# Shaping a nanobody against a BrnT family toxin

## The starting design

The target is a BrnT family toxin from the Terrabacteria group, and the binder is a 113-residue nanobody.

Target sequence: MEFEWDPAKDALNIEKHGIAFEDAEDVFADPERLAEDSTKPEFGEERRRAIGRLGPNVVTVVFTDRNGRRRIISARRADKHERARYDERSETPT

Starting nanobody: DVQLVESGGGLVQPGGSLRLSCAASESLSNIRVVAWYRQGPGEQRELVAVIYRDGSTWYADSVKGRFTISRDNAKNMVYLLMSNLRPEDTAVYYCNRVLFDPWGQGTQVTVSS

In silico complex, binder last:
């Protein structure tokens, strides 16, 4: 999977959330990640969301896939509900 | 648990130069992204420069053309070379891995005649 992003958005994300998009790629290597379609009509574009591990933390990454590339749009710490959903799934192995 | 320690700050005249150092407690080859930040008196901390694993860089508009971030993986060092310093560059400067790390103590840079 090849990743891309807007460098200006990456810089804003670093300032706002303390996460670089290059590091956020690790969420997609997490086999326990949650994935969902976060596309809404009001967005005007298809967006997806992944909730997964980045080091000791659970992170939510908003992205879109185009032309065989994954474009990272934002990355932030998972909120308490997202973290709870992630933890519940990770603690119930089959 | 990576620790990054800032040093090299000091008092410098306007137009002068200073090189800040950021020493990593583990191999930089295991660290993707390092950034320099600064916080002036009564201001919020702001991002100054970023260096990525491949050596590519990003700079805030306020320092573009005057500051250079670099990394030396063999020495486990990240540097910020500051040139043509202005009084508004006065701040405590911090380096950090962009990955939930606690802030270090920083290093004070004072640009004053």
């Amino acid at each position: 999977m090849e990743f891309e992003w807007d460098p200006a958005k990456d810089a804003l994300n670093i300032e706002k959330h303390g996460i670089a998009f290059e590091d956020a790629e690790d969420v997609f290597a997490d086999p326990e990640r949650l994935a969902e379609d976060s596309t809404k009509p009001e967005f005007g574009e298809e967006r997806r969301r992944a909730i997964g591990r980045l080091g000791p933390n659970v992170v939510t990454v908003v992205f879109t896939d185009r032309n065989g590339r994954r474009r990272i749009i934002s990355a932030r710490r998972a909120d308490k509900h997202e973290r709870a959903r992630y933890d519940e799934r990770s603690e119930t192995p089959t | 648990d990576v620790q990054l320690v800032e040093s090299g700050g000091g008092l410098v005249q306007p137009g002068g130069s200073l090189r800040l150092s950021c020493a990593a407690s583990e191999s930089l080859s295991n660290i993707r992204v390092v950034a320099w930040y600064r916080q002036g008196p009564g201001e919020q901390r702001e991002l100054v420069a970023v260096i990525y694993r491949d050596g590519s860089t990003w700079y805030a508009d306020s320092v573009k053309g005057r500051f250079t971030i670099s990394r030396d993986n063999a020495k486990n060092m990240v540097y910020l070379l500051m040139s043509n310093l202005r009084p508004e560059d006065t701040a405590v400067y911090y380096c950090n891995r962009v990955l939930f790390d606690p802030w270090g103590q920083g290093t004070q840079v004072t640009v004053s005649s």

Residues are numbered sequentially along each chain, not by an antibody convention. All structures and binding effects here are computed, and only experiments could confirm them.

The nanobody's framework residues Tyr37 and Leu47, with Val50 and Trp58 of CDR2, cover Ala11, Ile14 and Glu15 on a target helix. Nearby, binder Tyr52 hydrogen-bonds to target Asp10. In CDR1, Val33 rests on target Ala20 and Glu22, while Arg32 lies against target Glu22 and Asp23 and forms a salt bridge with Asp26. In CDR3, Val98 touches target Ile14 and the loop from Gly18 to Ala20, Leu99 meets target Asp23 and Leu54, and Phe100 meets target Ile19, Asn57 and Arg77.

Each trial changes the current lead, the best design so far, and is compared with it.

## Trial 1: tyrosine 52 to glutamate

With tyrosine 52 changed to glutamate, the nanobody is predicted to bind more loosely. Tyr52 hydrogen-bonds to target Asp10, but the variant has no reliable placement from which to read new contacts. Glutamate cannot donate that bond when ionized, and its negative charge probably suits the acidic surroundings poorly. Tyr52 stays.

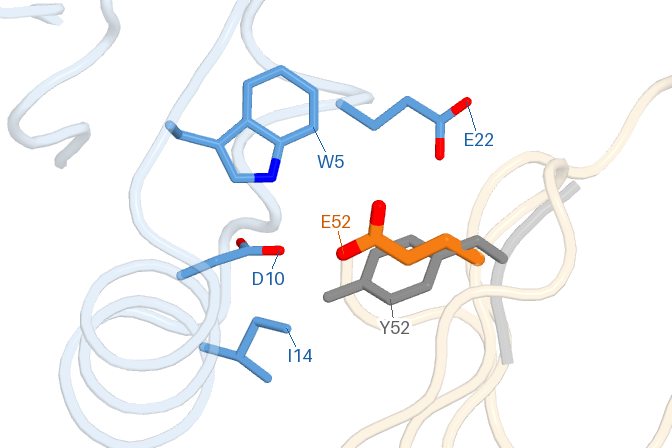
Tyrosine 52 to glutamate near target Trp5, Asp10, Ile14 and Glu22, with the old side chain gray, the new one orange and target residues blue. The close-ups each come from a single predicted structure, whose polar contacts are dashed; some don't hold up in repeat predictions, and the text doesn't count them.

## Trial 2: phenylalanine 100 to tryptophan

The phenylalanine 100 to tryptophan variant roughly parallels the current lead in modelled binding. The larger ring keeps target Asn57 and Arg77 but leaves Ile19, while binder Val33 picks up target Asp23. Extra aromatic surface seems to add little here, and the change is not kept.

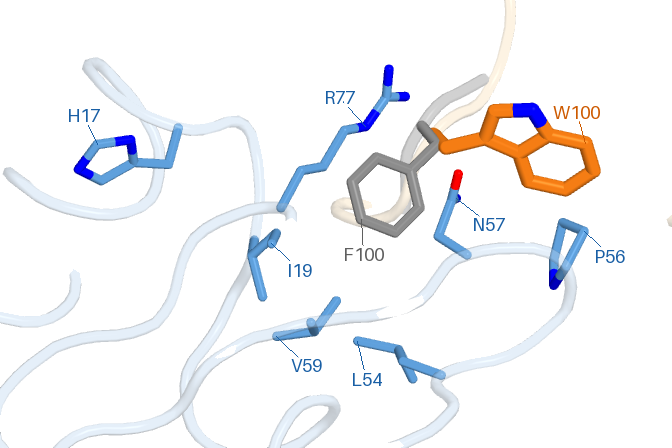
Phenylalanine 100 to tryptophan among target residues including Ile19, Asn57 and Arg77.

## Trial 3: arginine 32 to glutamate

Changing arginine 32 to glutamate is predicted to weaken binding greatly. Arg32 pairs with target Asp26 and lies against Glu22 and Asp23; the variant cannot be positioned with confidence. Reversing the charge beside three carboxylates likely turns attraction into repulsion. The lead keeps arginine.

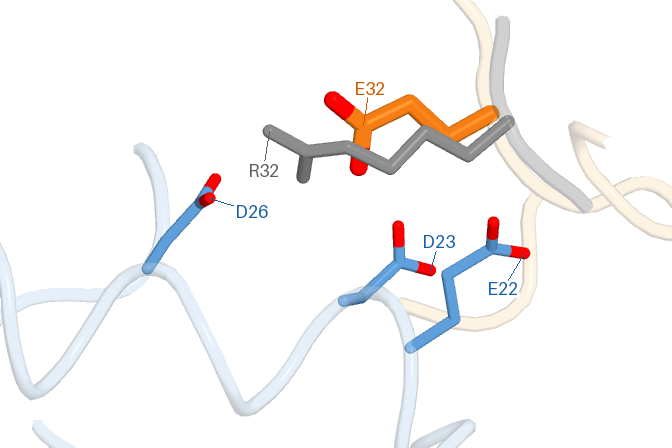
Arginine 32 to glutamate beside target Glu22, Asp23 and Asp26.

## Trial 4: arginine 53 to lysine, valine 98 to isoleucine, leucine 99 to glutamate

The computed outcome for arginine 53 to lysine, valine 98 to isoleucine and leucine 99 to glutamate is a large loss. In the lead, Arg53 of CDR2 only grazes target Glu22, Val98 covers target Ile14 and the adjoining loop, and Leu99 touches target Asp23 and Leu54. No dependable complex emerges for the variant. A new negative charge between an aspartate and a leucine looks unfavorable, but the three effects cannot be separated. All are dropped.

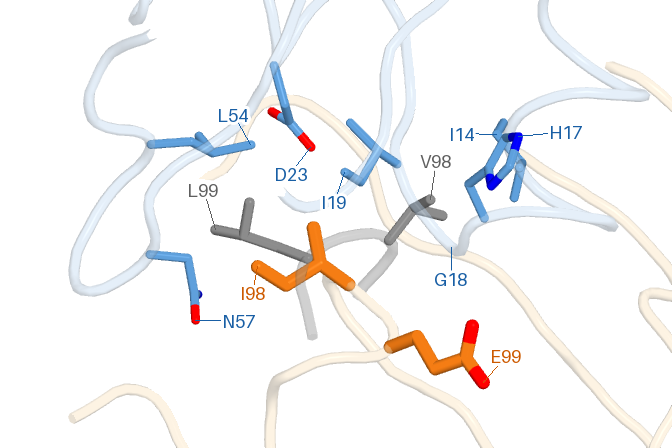
Valine 98 to isoleucine and leucine 99 to glutamate near target Ile14, Ile19, Asp23 and Leu54.

## Trial 5: phenylalanine 100 to arginine

With phenylalanine 100 changed to arginine, predicted affinity falls. The ring packs against target Ile19, Asn57 and Arg77, whereas the variant's position is uncertain. A positive charge may be unwelcome next to the target's own arginine. The lead is unchanged.

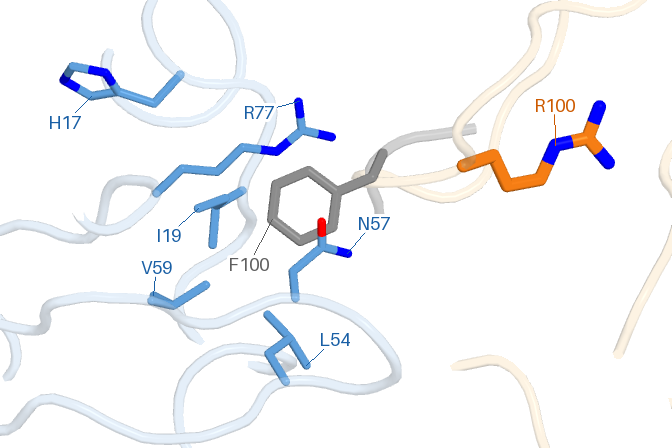
Phenylalanine 100 to arginine near target Ile19, Asn57 and Arg77.

## Trial 6: arginine 53 to serine

With arginine 53 changed to serine, the nanobody is predicted to bind more tightly. Where arginine merely brushes target Glu22, serine hydrogen-bonds to it through both backbone and side chain. Binder Arg32 also gains a salt bridge with target Glu25. A short, well-placed hydroxyl appears to serve this glutamate better than a long, flexible cation. The variant becomes the current lead.

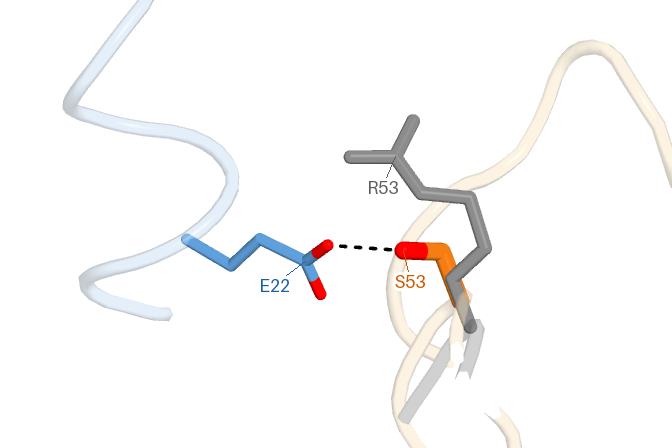
Arginine 53 to serine beside target Glu22.

## Trial 7: arginine 32 to lysine, leucine 99 to isoleucine, phenylalanine 100 to glycine

The variant combining arginine 32 to lysine, leucine 99 to isoleucine and phenylalanine 100 to glycine outperforms the current lead in modelled binding. Lys32 preserves the salt bridges with target Glu25 and Asp26, though it gives up contact with Asp23 and a hydrogen bond to the Glu22 backbone. Ile99 keeps target Leu54 and trades Asp23 for Ile19 and Asn57, two residues previously touched by Phe100. Gly100 makes only faint contact with target Arg77.

Isoleucine may be taking over part of the ring's role, but no single change can claim the gain. All three are carried forward.

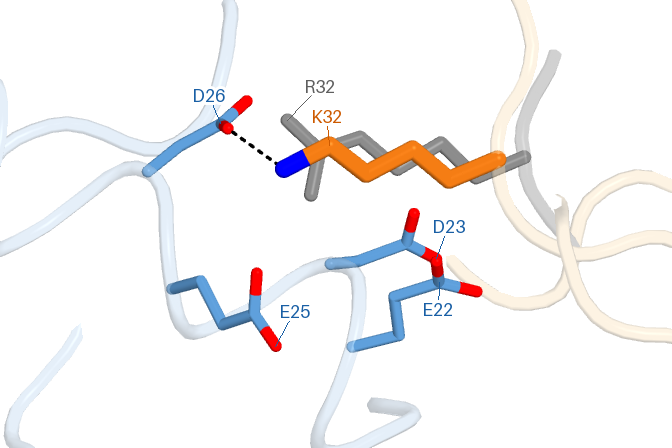
Arginine 32 to lysine beside target Glu22, Asp23, Glu25 and Asp26.

## Trial 8: valine 33 to phenylalanine, serine 53 to leucine, glycine 100 to tryptophan

Changing valine 33 to phenylalanine, serine 53 to leucine and glycine 100 to tryptophan is predicted to weaken binding sharply. The lead's Val33 sits against target Ala20, Glu22 and Asp23, its Ser53 bonds to Glu22, and its Gly100 hardly reaches Arg77. The variant finds no convincing fit. Every side chain grows and the serine hydroxyl disappears, so crowding and lost hydrogen bonding are both plausible causes. None is kept.

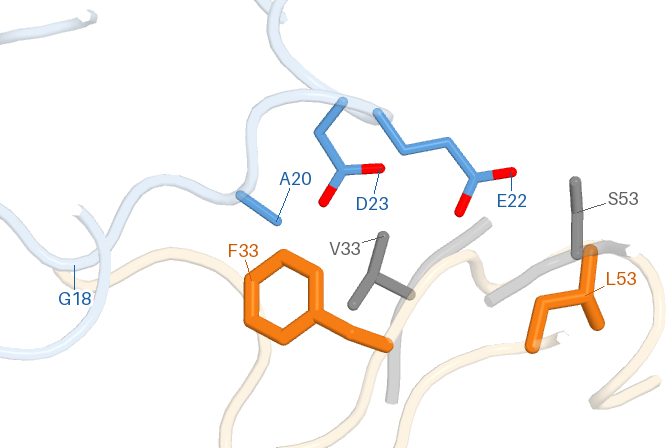
Valine 33 to phenylalanine and serine 53 to leucine near target Ala20, Glu22 and Asp23.

## Trial 9: valine 33 to asparagine, valine 50 to tryptophan, serine 53 to isoleucine

The computed outcome for valine 33 to asparagine, valine 50 to tryptophan and serine 53 to isoleucine is a heavy loss, with no trustworthy arrangement of the two proteins. The changes put a polar amide where valine meets target Ala20, a very large ring where valine meets target Ile14, and a hydrocarbon where serine bonds to target Glu22. Any of these could contribute. The lead stands.

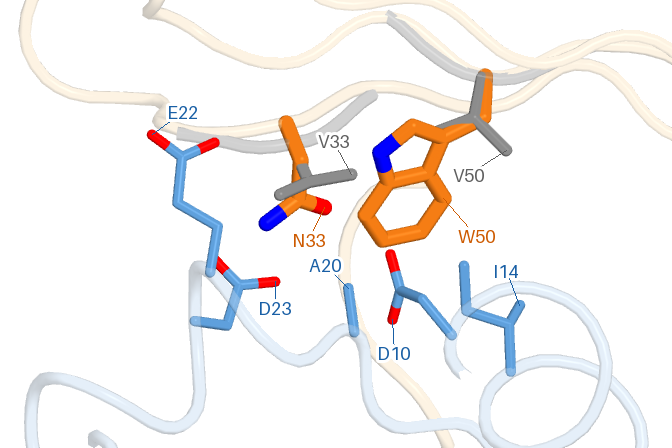
Valine 33 to asparagine and valine 50 to tryptophan near target Ile14, Ala20 and Glu22, with the variant laid onto the earlier design's pose.

## Trial 10: tyrosine 52 to alanine

With tyrosine 52 changed to alanine, predicted affinity falls steeply. In the current lead, tyrosine hydrogen-bonds to target Asp10 and packs against both Asp10 and Glu22. Alanine retains only a glancing contact with Glu22. Since it adds no charge, the result suggests that the ring, its hydroxyl or both are valuable in themselves. Tyr52 is retained.

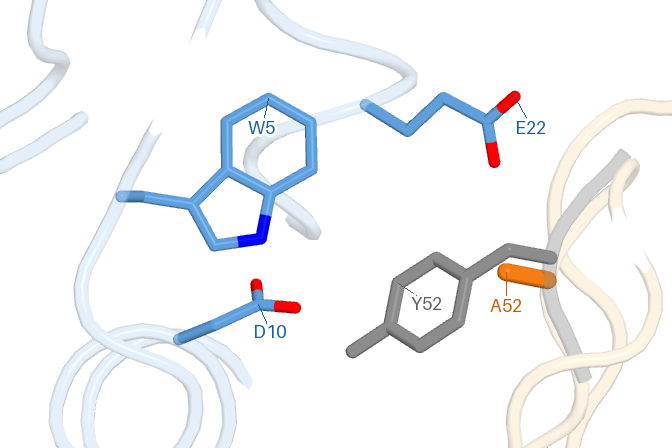
Tyrosine 52 to alanine near target Trp5, Asp10 and Glu22.

## Trial 11: valine 98 to isoleucine

With valine 98 changed to isoleucine, the nanobody is predicted to bind more loosely. Isoleucine still touches target Ile14, Gly18 and Ile19 but loses Ala20. Its neighbor Ile99 stops packing against target Ile19 and Asn57, instead touching Asp23 and making a backbone hydrogen bond to Asn57. Binder Tyr52 also loses target Glu22. One extra carbon seems enough to disturb a snug fit, and valine stays.

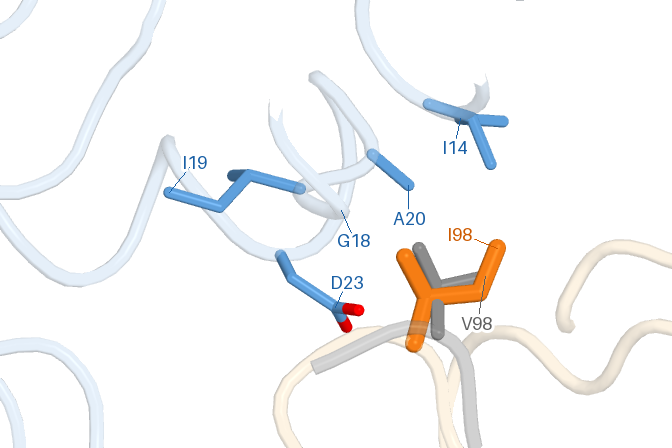
Valine 98 to isoleucine against target Ile14, Gly18, Ile19, Ala20 and Asp23.

## Trial 12: glycine 100 to leucine

The glycine 100 to leucine variant is about level with the current lead in modelled binding. Where glycine only skims target Arg77, leucine packs against Ile19, Asn57 and Arg77. New backbone-to-backbone hydrogen bonds join binder residues 99 and 100 to target Gly18, and binder Val98 to target Ala20. However, binder Ile99 exchanges target Ile19 and Asn57 for Asp23, and binder Tyr52 loses target Glu22. The gains and losses may cancel. Gly100 remains.

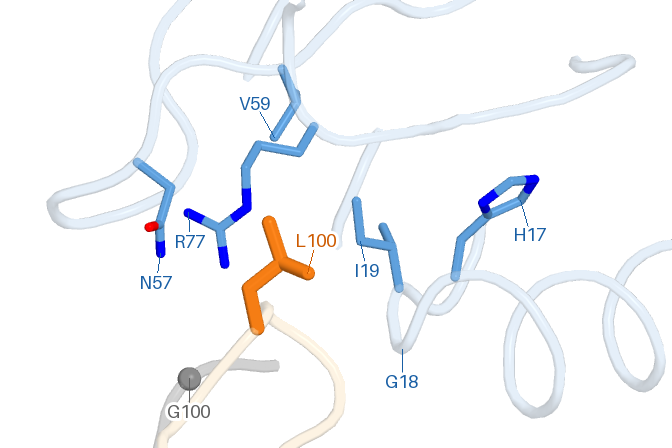
Glycine 100 to leucine near target Gly18, Ile19, Asn57 and Arg77.

## Trial 13: tyrosine 52 to aspartate

Changing tyrosine 52 to aspartate is predicted to weaken binding greatly. The contacts with target Asp10 and Glu22 vanish, and Asp52 instead touches target Leu12 and forms a salt bridge with Lys16. Binder Ile99 loses target Asn57. The new partners suggest that the nanobody has shifted, so the salt bridge comes at the expense of the earlier fit. The change is discarded.

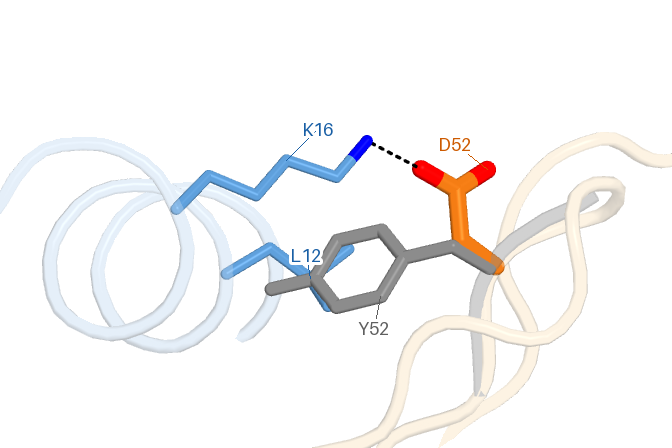
Tyrosine 52 to aspartate with target Leu12 and Lys16, the old binder laid onto the new pose.

## Trial 14: serine 53 to tyrosine

The computed outcome for serine 53 to tyrosine is a large loss. The backbone hydrogen bond to target Glu22 survives, but the side-chain bond does not. Tyrosine also has a hydroxyl, but probably holds it too far out on a rigid ring to substitute. Ser53 stays.

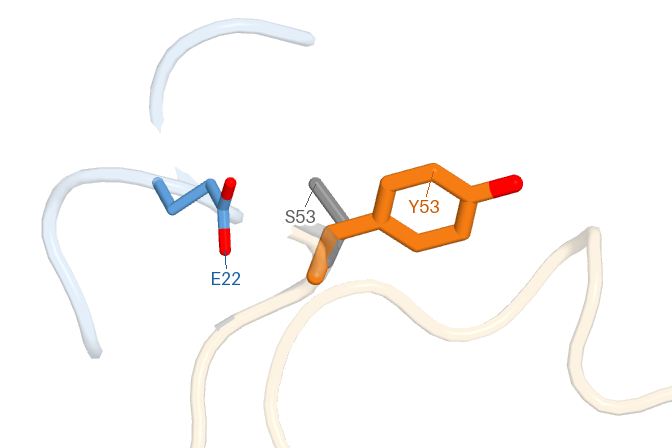
Serine 53 to tyrosine beside target Glu22.

## Trial 15: serine 53 to threonine, tryptophan 58 to glutamine, valine 98 to leucine

With serine 53 changed to threonine, tryptophan 58 to glutamine and valine 98 to leucine, predicted affinity falls. Thr53 preserves both hydrogen bonds to target Glu22, and Gln58 still touches target Ala11. Leu98 keeps target Ile14 but loses Gly18, Ile19 and Ala20. Binder Leu47 also parts from target Ile14 and Glu15, and binder Tyr52 from target Glu22. The contacts make leucine a suspect, consistent with trial 11, but its effect is not isolated. The lead is unchanged.

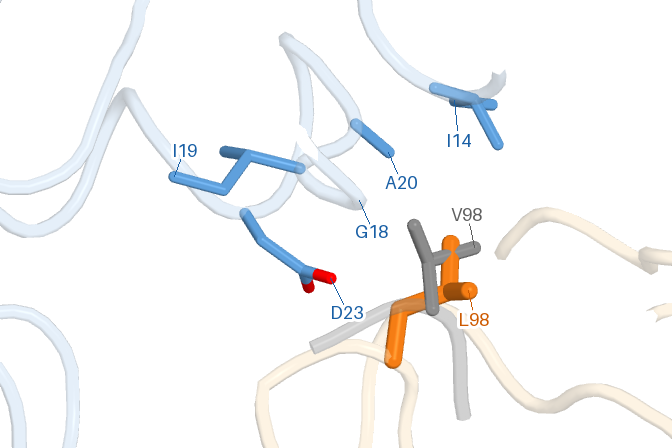
Valine 98 to leucine near target Ile14, Gly18, Ile19, Ala20 and Asp23.

## Trial 16: valine 50 to phenylalanine

With valine 50 changed to phenylalanine, the nanobody is predicted to bind more tightly. Valine touches only target Ile14, whereas the ring spans Ala11 and Ile14, neighbors on one face of the helix. Binder Tyr52 gains a hydrogen bond to target Trp5 and contact with Pro7. Binder Val33 exchanges packing against target Glu22 and Asp23 for a backbone hydrogen bond to Glu22, while binder Ile99 loses target Asn57. The ring likely fills nonpolar space that valine leaves open. This variant becomes the current lead.

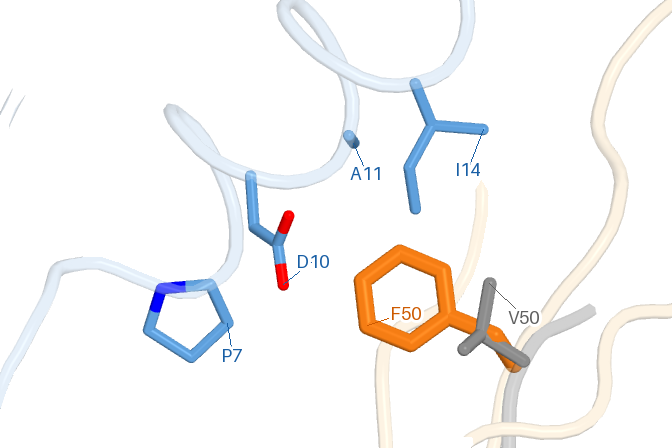
Valine 50 to phenylalanine near target Pro7, Asp10, Ala11 and Ile14.

## The resulting design

The best design carries Lys32, Phe50, Ser53, Ile99 and Gly100. It is predicted to bind far better than the starting nanobody, and its interface is modelled with confidence.

Final nanobody: DVQLVESGGGLVQPGGSLRLSCAASESLSNIKVVAWYRQGPGEQRELVAFIYSDGSTWYADSVKGRFTISRDNAKNMVYLLMSNLRPEDTAVYYCNRVIGDPWGQGTQVTVSS

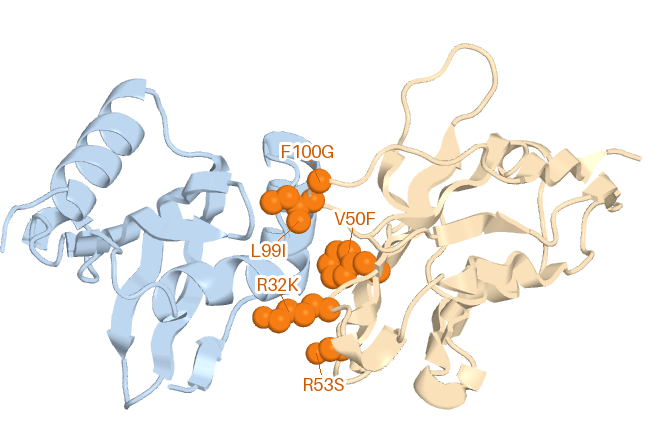
The whole final complex, with the target pale blue, the binder pale orange and side chains that differ from the start as orange spheres.

## What this target wants from a binder

The predictions favor nonpolar cover for the target helix around Ala11 and Ile14, supplied by binder Phe50 alongside Leu47 and Trp58. Beside them, they favor tyrosine at binder position 52, which packs against the target and hydrogen-bonds to its Trp5 and Asp10. Alanine, aspartate and glutamate all fare worse there.

At the target's acidic helix, the predictions favor a positive residue at binder position 32, reaching Glu25 and Asp26, and a short hydroxyl side chain at 53, with serine bonding to Glu22. Binder Val33 sits against target Ala20, though its replacements appear only in combinations.

In CDR3, they favor compact, branched hydrocarbons: Val98 against target Ile14 and the following loop, and Ile99 against target Ile19 and Leu54. Binder position 100 tolerates a range of uncharged residues, with no clear reward for bulk.

The changes the predictions advise against are negative charge at binder positions 32 and 52, long or bulky side chains at 53, enlarging Val98, and arginine at 100.